# Nanobody edits at the surface of a Mycobacteroides ANTAR domain-containing protein

The nanobody covers a surface of this Mycobacteroides ANTAR domain-containing protein where a short strand and its adjoining loops run between helical segments. Acidic side chains surround a patch of nonpolar ones, with an arginine on one flank.

Target sequence: MATPAEHLLAMKVLAARPVRDADDALILLQHLNIRTTDAVWEIVGRYFTDTVISDRSRLFVDDILGRAIRV

Starting nanobody: QVQLQESGGGLVQAGGSLTLSCAVSGLISYVFGVGWFRQAPGKEREFVAAIRLPGGRTYYTDSVKGRFTISRDNAKNTVFLQMNSLKPEDTAVYYCAASDRVGTKPLTKESDYAYWGQGTQVTVSS

Structure prediction before any mutation:
């Protein structure tokens, strides 16, 4: 059974809206105990089986992980 | 934006071993998999092995299973193909390639790869 939290994180990362998605994605990272960019991309790949990742999504992930680790 | 450079090719006797290297440079954060293909004279280029990044899942064509091992050195952004028990039919130009596709789809087709190296010759003599 797919987890709603992982699926939602994957959607937020692909949408990568700087204000709306950032706080939600940070909460999801903490809930899921995700600490690395590799773990984020593994989750995205689980729900989106063949996707090319945009620069916006990459910068988004780097930003939200930077904030999560410092907190 | 991603550059690939193969090395380690050469002449080796049947039964021997050889390690190919694929150095990945440029925007390496765009790379979600690395694969090896080979093309023998007069034949179509064929898939050999691939490794997913992240996760490290590996895939091999049947004819090399148990003889070839693909691996990664994260610190040096380098992928290796260890080739053991080499046979004359392994003679080919070997290409490394990089995929920008995230997912779980096996990376066994040329169309899965956006960036390609120039190739390195492997010759296995009997």
């Amino acid at each position: 059974m797919a987890t709603p939290a992982e699926h939602l994180l994957a959607m937020k990362v692909l949408a990568a809206r700087p204000v709306r998605d950032a706080d939600d994605a940070l909460i999801l990272l903490q809930h899921l105990n995700i600490r690395t960019t590799d773990a984020v991309w593994e989750i995205v790949g689980r729900y989106f089986t063949d996707t090319v990742i945009s620069d916006r999504s990459r910068l988004f992930v780097d930003d939200i992980l930077g904030r999560a680790i410092r907190v | 934006q991603v550059q690939l450079q193969e090395s380690g090719g050469g002449l080796v006797q049947a039964g021997g071993s050889l390690t190919l290297s694929c150095a990945v440079s440029g925007l390496i954060s765009y790379v979600f998999g690395v694969g090896w293909f080979r093309q023998a004279p007069g034949k179509e280029r064929e898939f050999v092995a691939a490794i997913r990044l992240p996760g490290g899942r590996t895939y091999y064509t049947d004819s090399v299973k148990g003889r070839f091992t693909i691996s990664r050195d994260n610190a040096k952004n380098t992928v290796f193909l260890q080739m053991n028990s080499l046979k004359p039919e392994d003679t080919a130009v070997y290409y490394c390639a990089a995929s920008d596709r995230v997912g779980t789809k096996p990376l066994t087709k040329e169309s899965d790869y956006a960036y390609w190296g120039q190739g390195t010759q492997v010759t296995v003599s009997s």

Residues are numbered sequentially along each chain, without an antibody numbering scheme. All structures and effects on binding are computed, from a model's assessment of the predicted interface, and none is measured. Each mutant is made from the working design, the best so far, and compared with it.

## The T49–D50 edge and the W41 patch

T104L changes a CDR3 threonine whose backbone hydrogen-bonds to that of target T49. Computed binding goes down. The model cannot place the mutant reliably, so the new contacts are unknown. Threonine's compact, branched shape may support the local backbone in a way leucine does not.

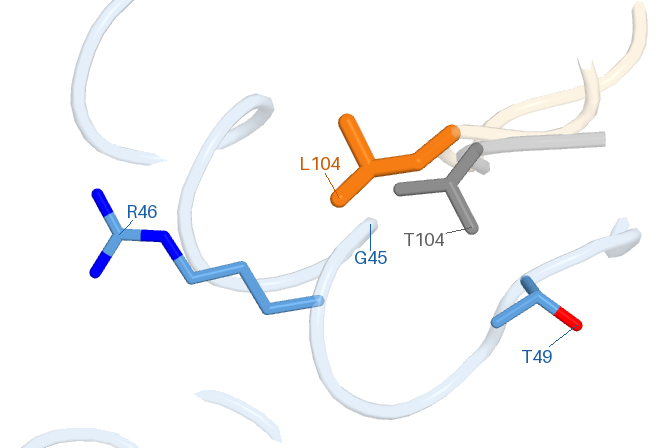
T104L near target G45, R46 and T49, with the old side chain in gray, the new one in orange and target residues in blue. In every panel, a dashed line is a polar contact in that particular model; some don't hold up in repeat predictions, and the text doesn't count them.

G103N adds a side chain to the neighboring CDR3 glycine, which only grazes target G45, F48, T49 and D50. The mutant is less likely to bind, by the model, and has no dependable bound structure. Glycine probably allows a close approach or a backbone bend that asparagine hinders.

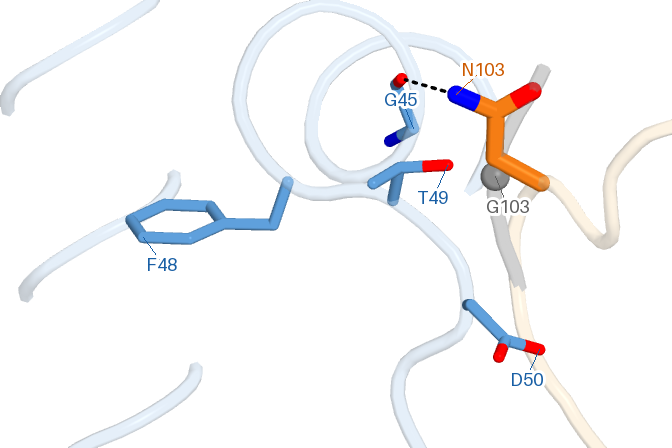
G103N beside target G45, F48, T49 and D50.

In CDR1, F32D replaces an aromatic ring lying against target W41, I53 and R58. The predicted effect is negative, and the docking becomes uncertain. Aspartate could in principle pair with R58, but it likely forfeits nonpolar packing and puts a charge against W41 and I53.

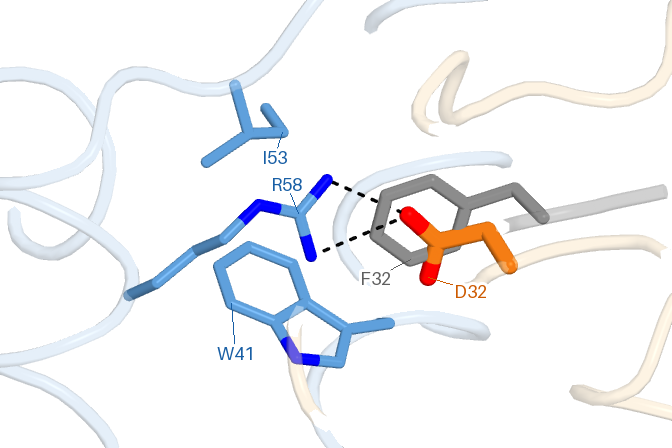
F32D among target W41, I53 and R58.

T104W+K105D alters adjacent CDR3 residues that both bond through their backbones to target T49. K105 also packs against target D50 and forms a salt bridge with it. The pair comes out behind in the prediction, with no trustworthy placement. Tryptophan's bulk or repulsion between the new aspartate and D50 could be responsible. The starting nanobody remains the working design.

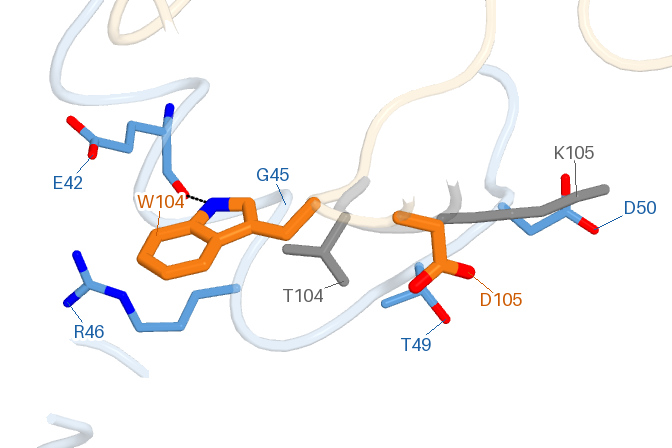
T104W+K105D with target E42, G45, R46, T49 and D50.

## The helix face and the R58 flank

P54I changes a CDR2 proline that just brushes D38 and E42 on a target helix. Computed binding goes up, and the edit enters the working design. I54 packs against D38, W41 and E42, probably covering the indole ring and the carbon stems of the acids more fully. Elsewhere, binder V102 loses contact with target V44, and binder D112 comes near the like-charged target D50.

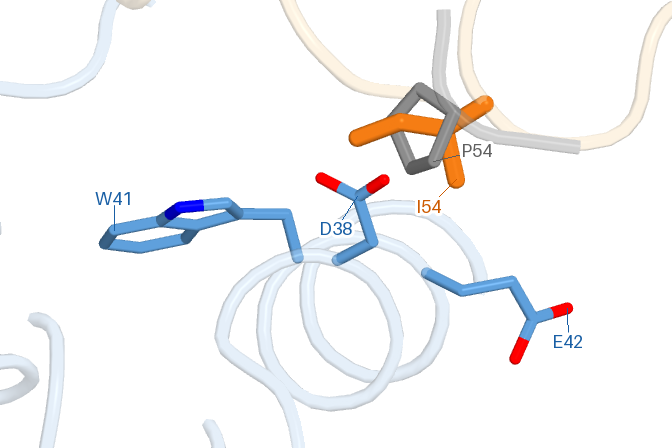
P54I facing target D38, W41 and E42.

V102T+T104H returns to CDR3. V102 packs against target G45 and I53 and shares a backbone hydrogen bond with T51, while T104 bonds to the T49 backbone. The pair is predicted to destabilize the complex severely, and no reliable arrangement emerges. Threonine's hydroxyl may lack a partner, or histidine may fit poorly at 104, but their effects cannot be separated.

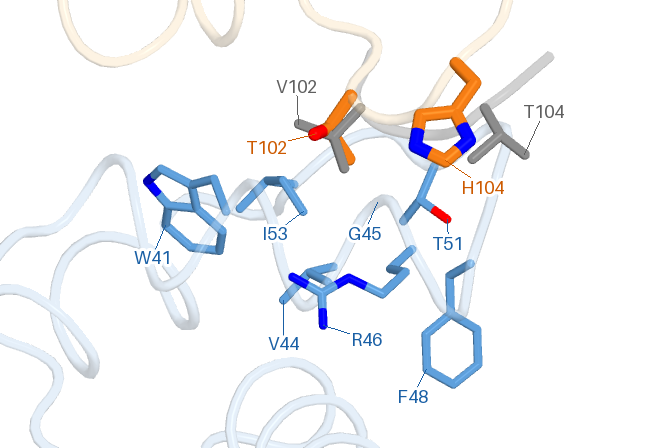
V102T+T104H near target W41, V44, G45, R46, F48, T51 and I53.

Y30S trims a CDR1 tyrosine that hydrogen-bonds to target D55 and rests against D55 and R58. The mutant comes out ahead in the prediction and becomes the working design. S30 touches only R58. Binder L27 now packs on R58 too and V102 regains target V44, while binder S29 loses its backbone hydrogen bond to R58. The smaller side chain may let the loops settle better, outweighing the lost bond to D55.

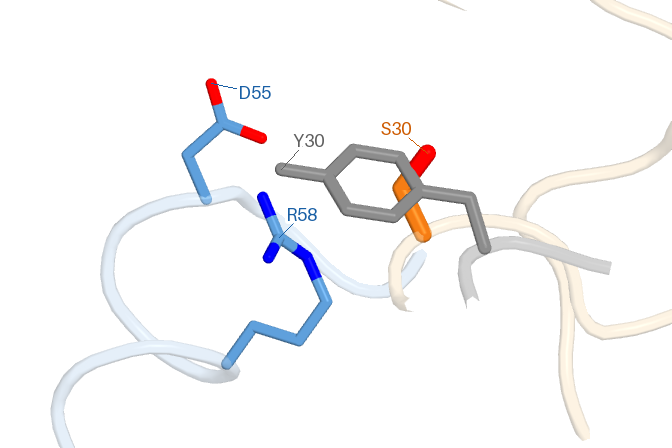
Y30S beside target D55 and R58.

I54P+D100L restores the CDR2 proline and changes a CDR3 aspartate. I54 covers target D38, W41 and E42, while D100 packs against target V52 and bonds to I53 backbone to backbone. Computed binding goes down. P54 reaches only W41, L100 keeps the backbone bond without the V52 packing, and binder V102 loses target V44. The decline fits the earlier gain from P54I, although D100L may contribute.

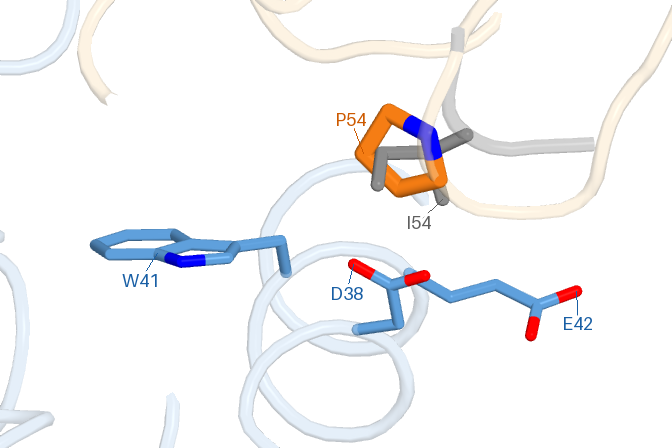
I54P against target D38, W41 and E42.

I54K puts a positive charge in place of the isoleucine that lies on target D38, W41 and E42. The mutant is far less likely to bind, by the model, which finds no convincing way to dock it. Despite the nearby acids, this site seems to favor nonpolar packing over a flexible, charged side chain.

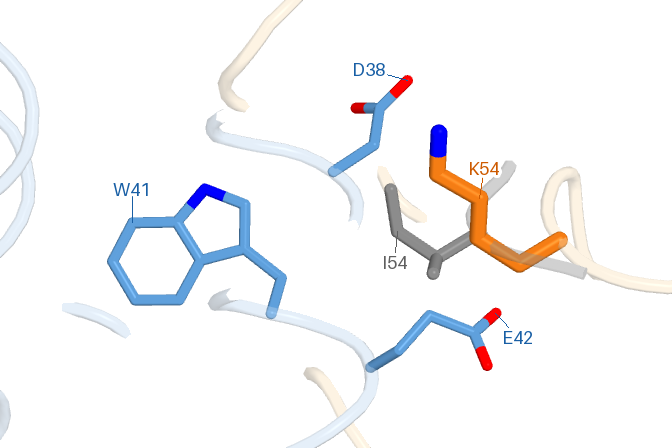
I54K near target D38, W41 and E42.

## The D50–V52 strand and the neighboring helix

K105S shortens the CDR3 lysine, which in the working design packs against target D50 and bonds to the T49 backbone. The predicted effect is strongly negative, leaving the bound position unresolved. Serine could still make the backbone bond, so the likely loss is lysine's reach and positive charge beside D50.

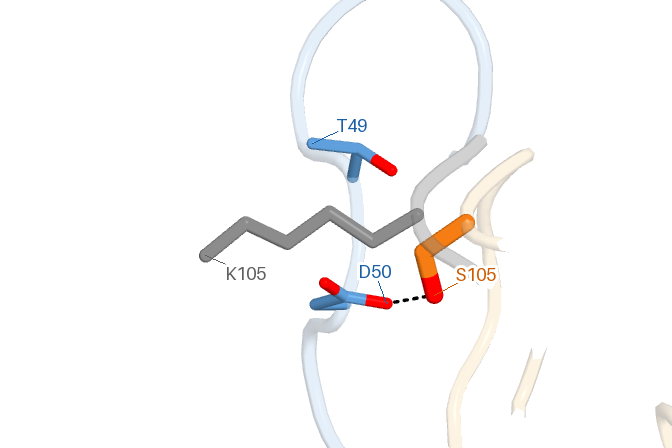
K105S beside target T49 and D50.

I54V removes a single carbon from the CDR2 side chain covering target D38, W41 and E42. It comes out behind in the prediction. Valine touches the same residues, but binder V102 loses target V44. Isoleucine's extra length may fill the site better, though the contacts at 54 do not themselves explain the difference.

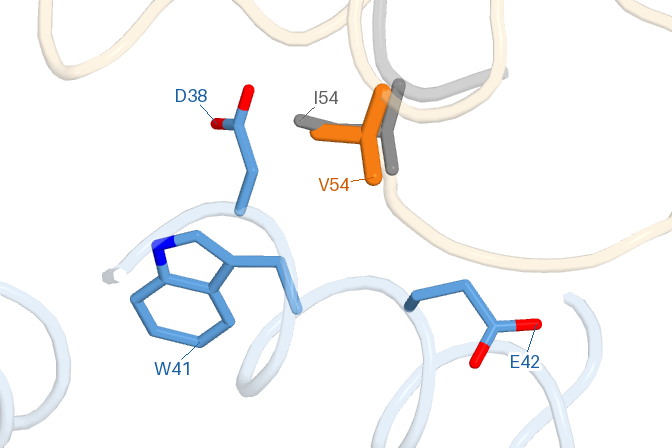
I54V facing target D38, W41 and E42.

D100S replaces the CDR3 aspartate that packs on target V52 and bonds to the I53 backbone. Computed binding stays about level, and the working design keeps D100. Serine preserves the backbone bond and gives up the V52 packing, suggesting that the main chain does most of the work here.

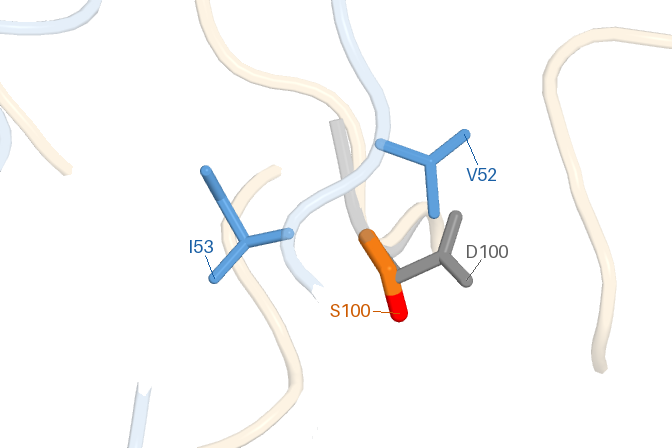
D100S next to target V52 and I53.

R101S changes a CDR3 arginine that forms a salt bridge with target D50 and lies along T51 and V52. Computed binding goes down sharply, and the model offers no credible complex. Serine removes both charge and length, so either the salt bridge or the packing could account for the drop.

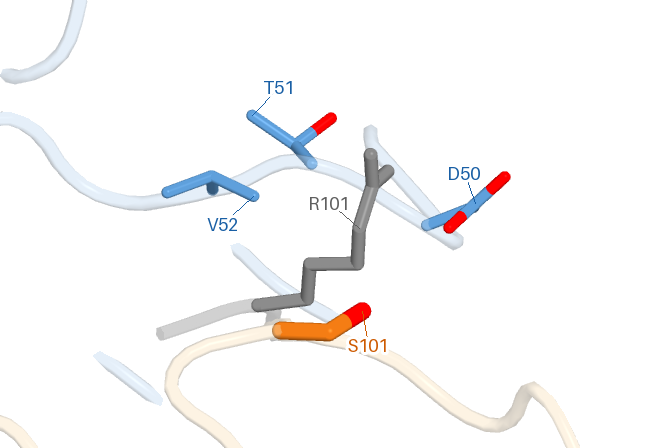
R101S over target D50, T51 and V52.

R101L swaps the same arginine, with its D50 salt bridge and its packing on T51 and V52, for a sizable nonpolar residue. This mutant falls far behind in the prediction and also lacks a reliable placement. Since nonpolar bulk is no substitute, arginine's long reach to D50 with a positive charge is probably what matters.

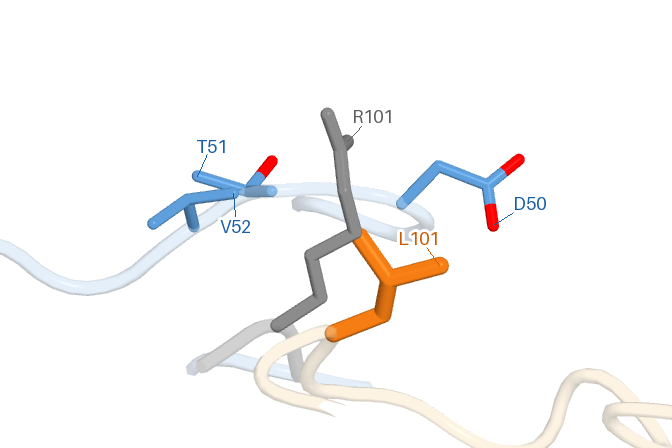
R101L over target D50, T51 and V52.

## The center and rim of the interface

L27S+V102N pairs a CDR1 edit with one in CDR3. L27 packs on target R58, while V102 packs on V44, G45 and I53 and bonds to the T51 backbone. The pair is predicted to stabilize the complex, and both edits join the working design. S27 makes no lasting target contact. N102 keeps the T51 bond, packs against W41 and I53, and adds a hydrogen bond to the W41 backbone. An amide that finds a backbone partner could plausibly repay the lost packing, but neither edit is tested alone.

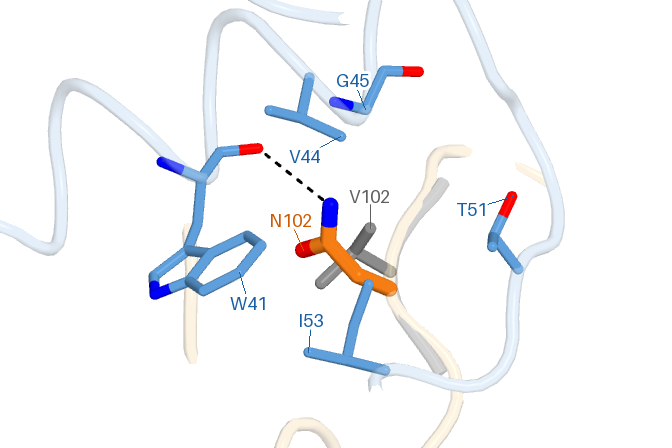
V102N among target W41, V44, G45, T51 and I53.

T104G removes the side chain from the CDR3 residue that bonds to the backbone of target T49. The mutant is less likely to bind, by the model. Glycine retains that bond, so the contacts do not explain the decline. Together with T104L, the result suggests that threonine helps hold the loop's shape, which glycine may leave too flexible.

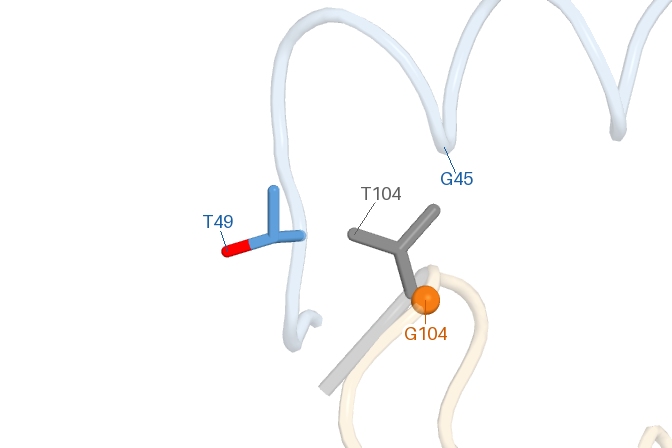
T104G near target G45 and T49.

D100E lengthens the CDR3 acid that touches target V52 and bonds to the I53 backbone. The predicted effect is roughly neutral, and the edit is not kept. E100 holds the backbone bond but loses V52. Binder F32 gains contact with target R58, and binder D112 no longer sits close to target D50. As with serine, the exact side chain appears to matter little.

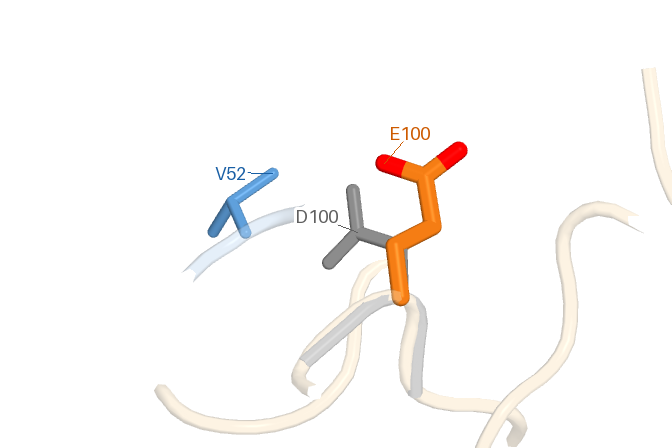
D100E beside target V52.

S29T adds a methyl group to a CDR1 serine that now hydrogen-bonds to target R58. Computed binding is essentially unchanged, so S29 stays. Threonine makes the same bond, and binder F32 gains packing on R58. Either small hydroxyl side chain seems adequate here.

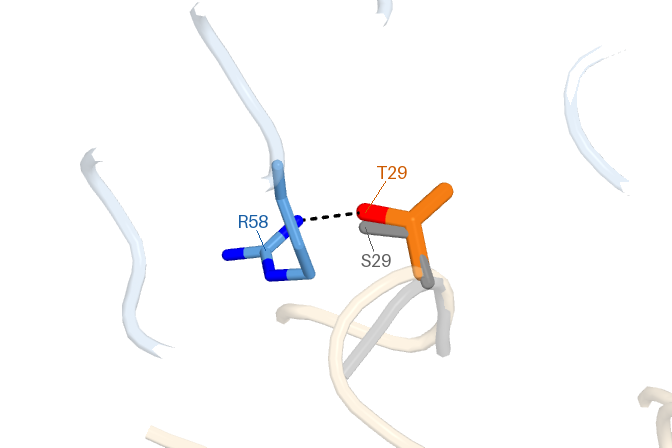
S29T beside target R58.

## The assembled interface

The best design carries L27S+Y30S+P54I+V102N. It comes out far ahead of the starting nanobody in the prediction, although the modelled interface is only moderately certain.

Final nanobody: QVQLQESGGGLVQAGGSLTLSCAVSGSISSVFGVGWFRQAPGKEREFVAAIRLIGGRTYYTDSVKGRFTISRDNAKNTVFLQMNSLKPEDTAVYYCAASDRNGTKPLTKESDYAYWGQGTQVTVSS

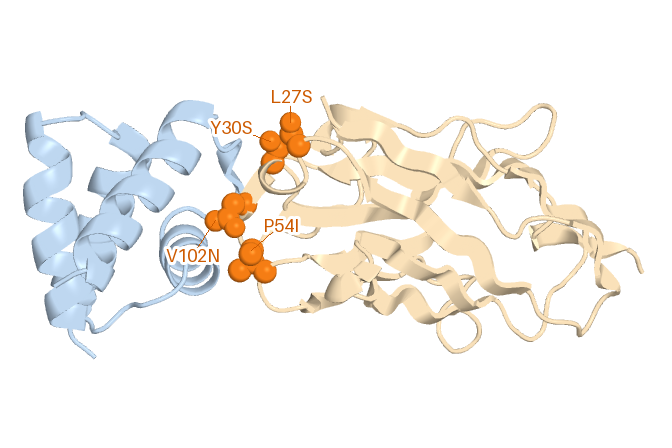
The final complex, with the target in pale blue, the binder in pale orange and the side chains that differ from the start as orange spheres.

## What the target wants from a binder

The predictions favor a CDR3 that runs along target T49 to I53 through backbone hydrogen bonds, with binder R101 and K105 both presenting long, positive side chains to D50. Between them, G103 and T104 are preferred over every replacement tried. Asparagine at 102 can reach the backbone of target W41, though its predicted benefit is shared with L27S. Binder position 100 tolerates aspartate, serine or glutamate while its backbone bond persists.

Around target W41, the predictions favor nonpolar cover: phenylalanine at binder position 32, and isoleucine over valine or proline at 54. Beside target R58, small hydroxyl side chains at 29 and 30 supply hydrogen bonds, with serine preferred to tyrosine at 30.

The changes to avoid, by the model, are losing the positive side chains at 101 or 105, enlarging 103, enlarging or stripping 104, and introducing aspartate at 32 or lysine at 54, even where an opposite charge lies nearby.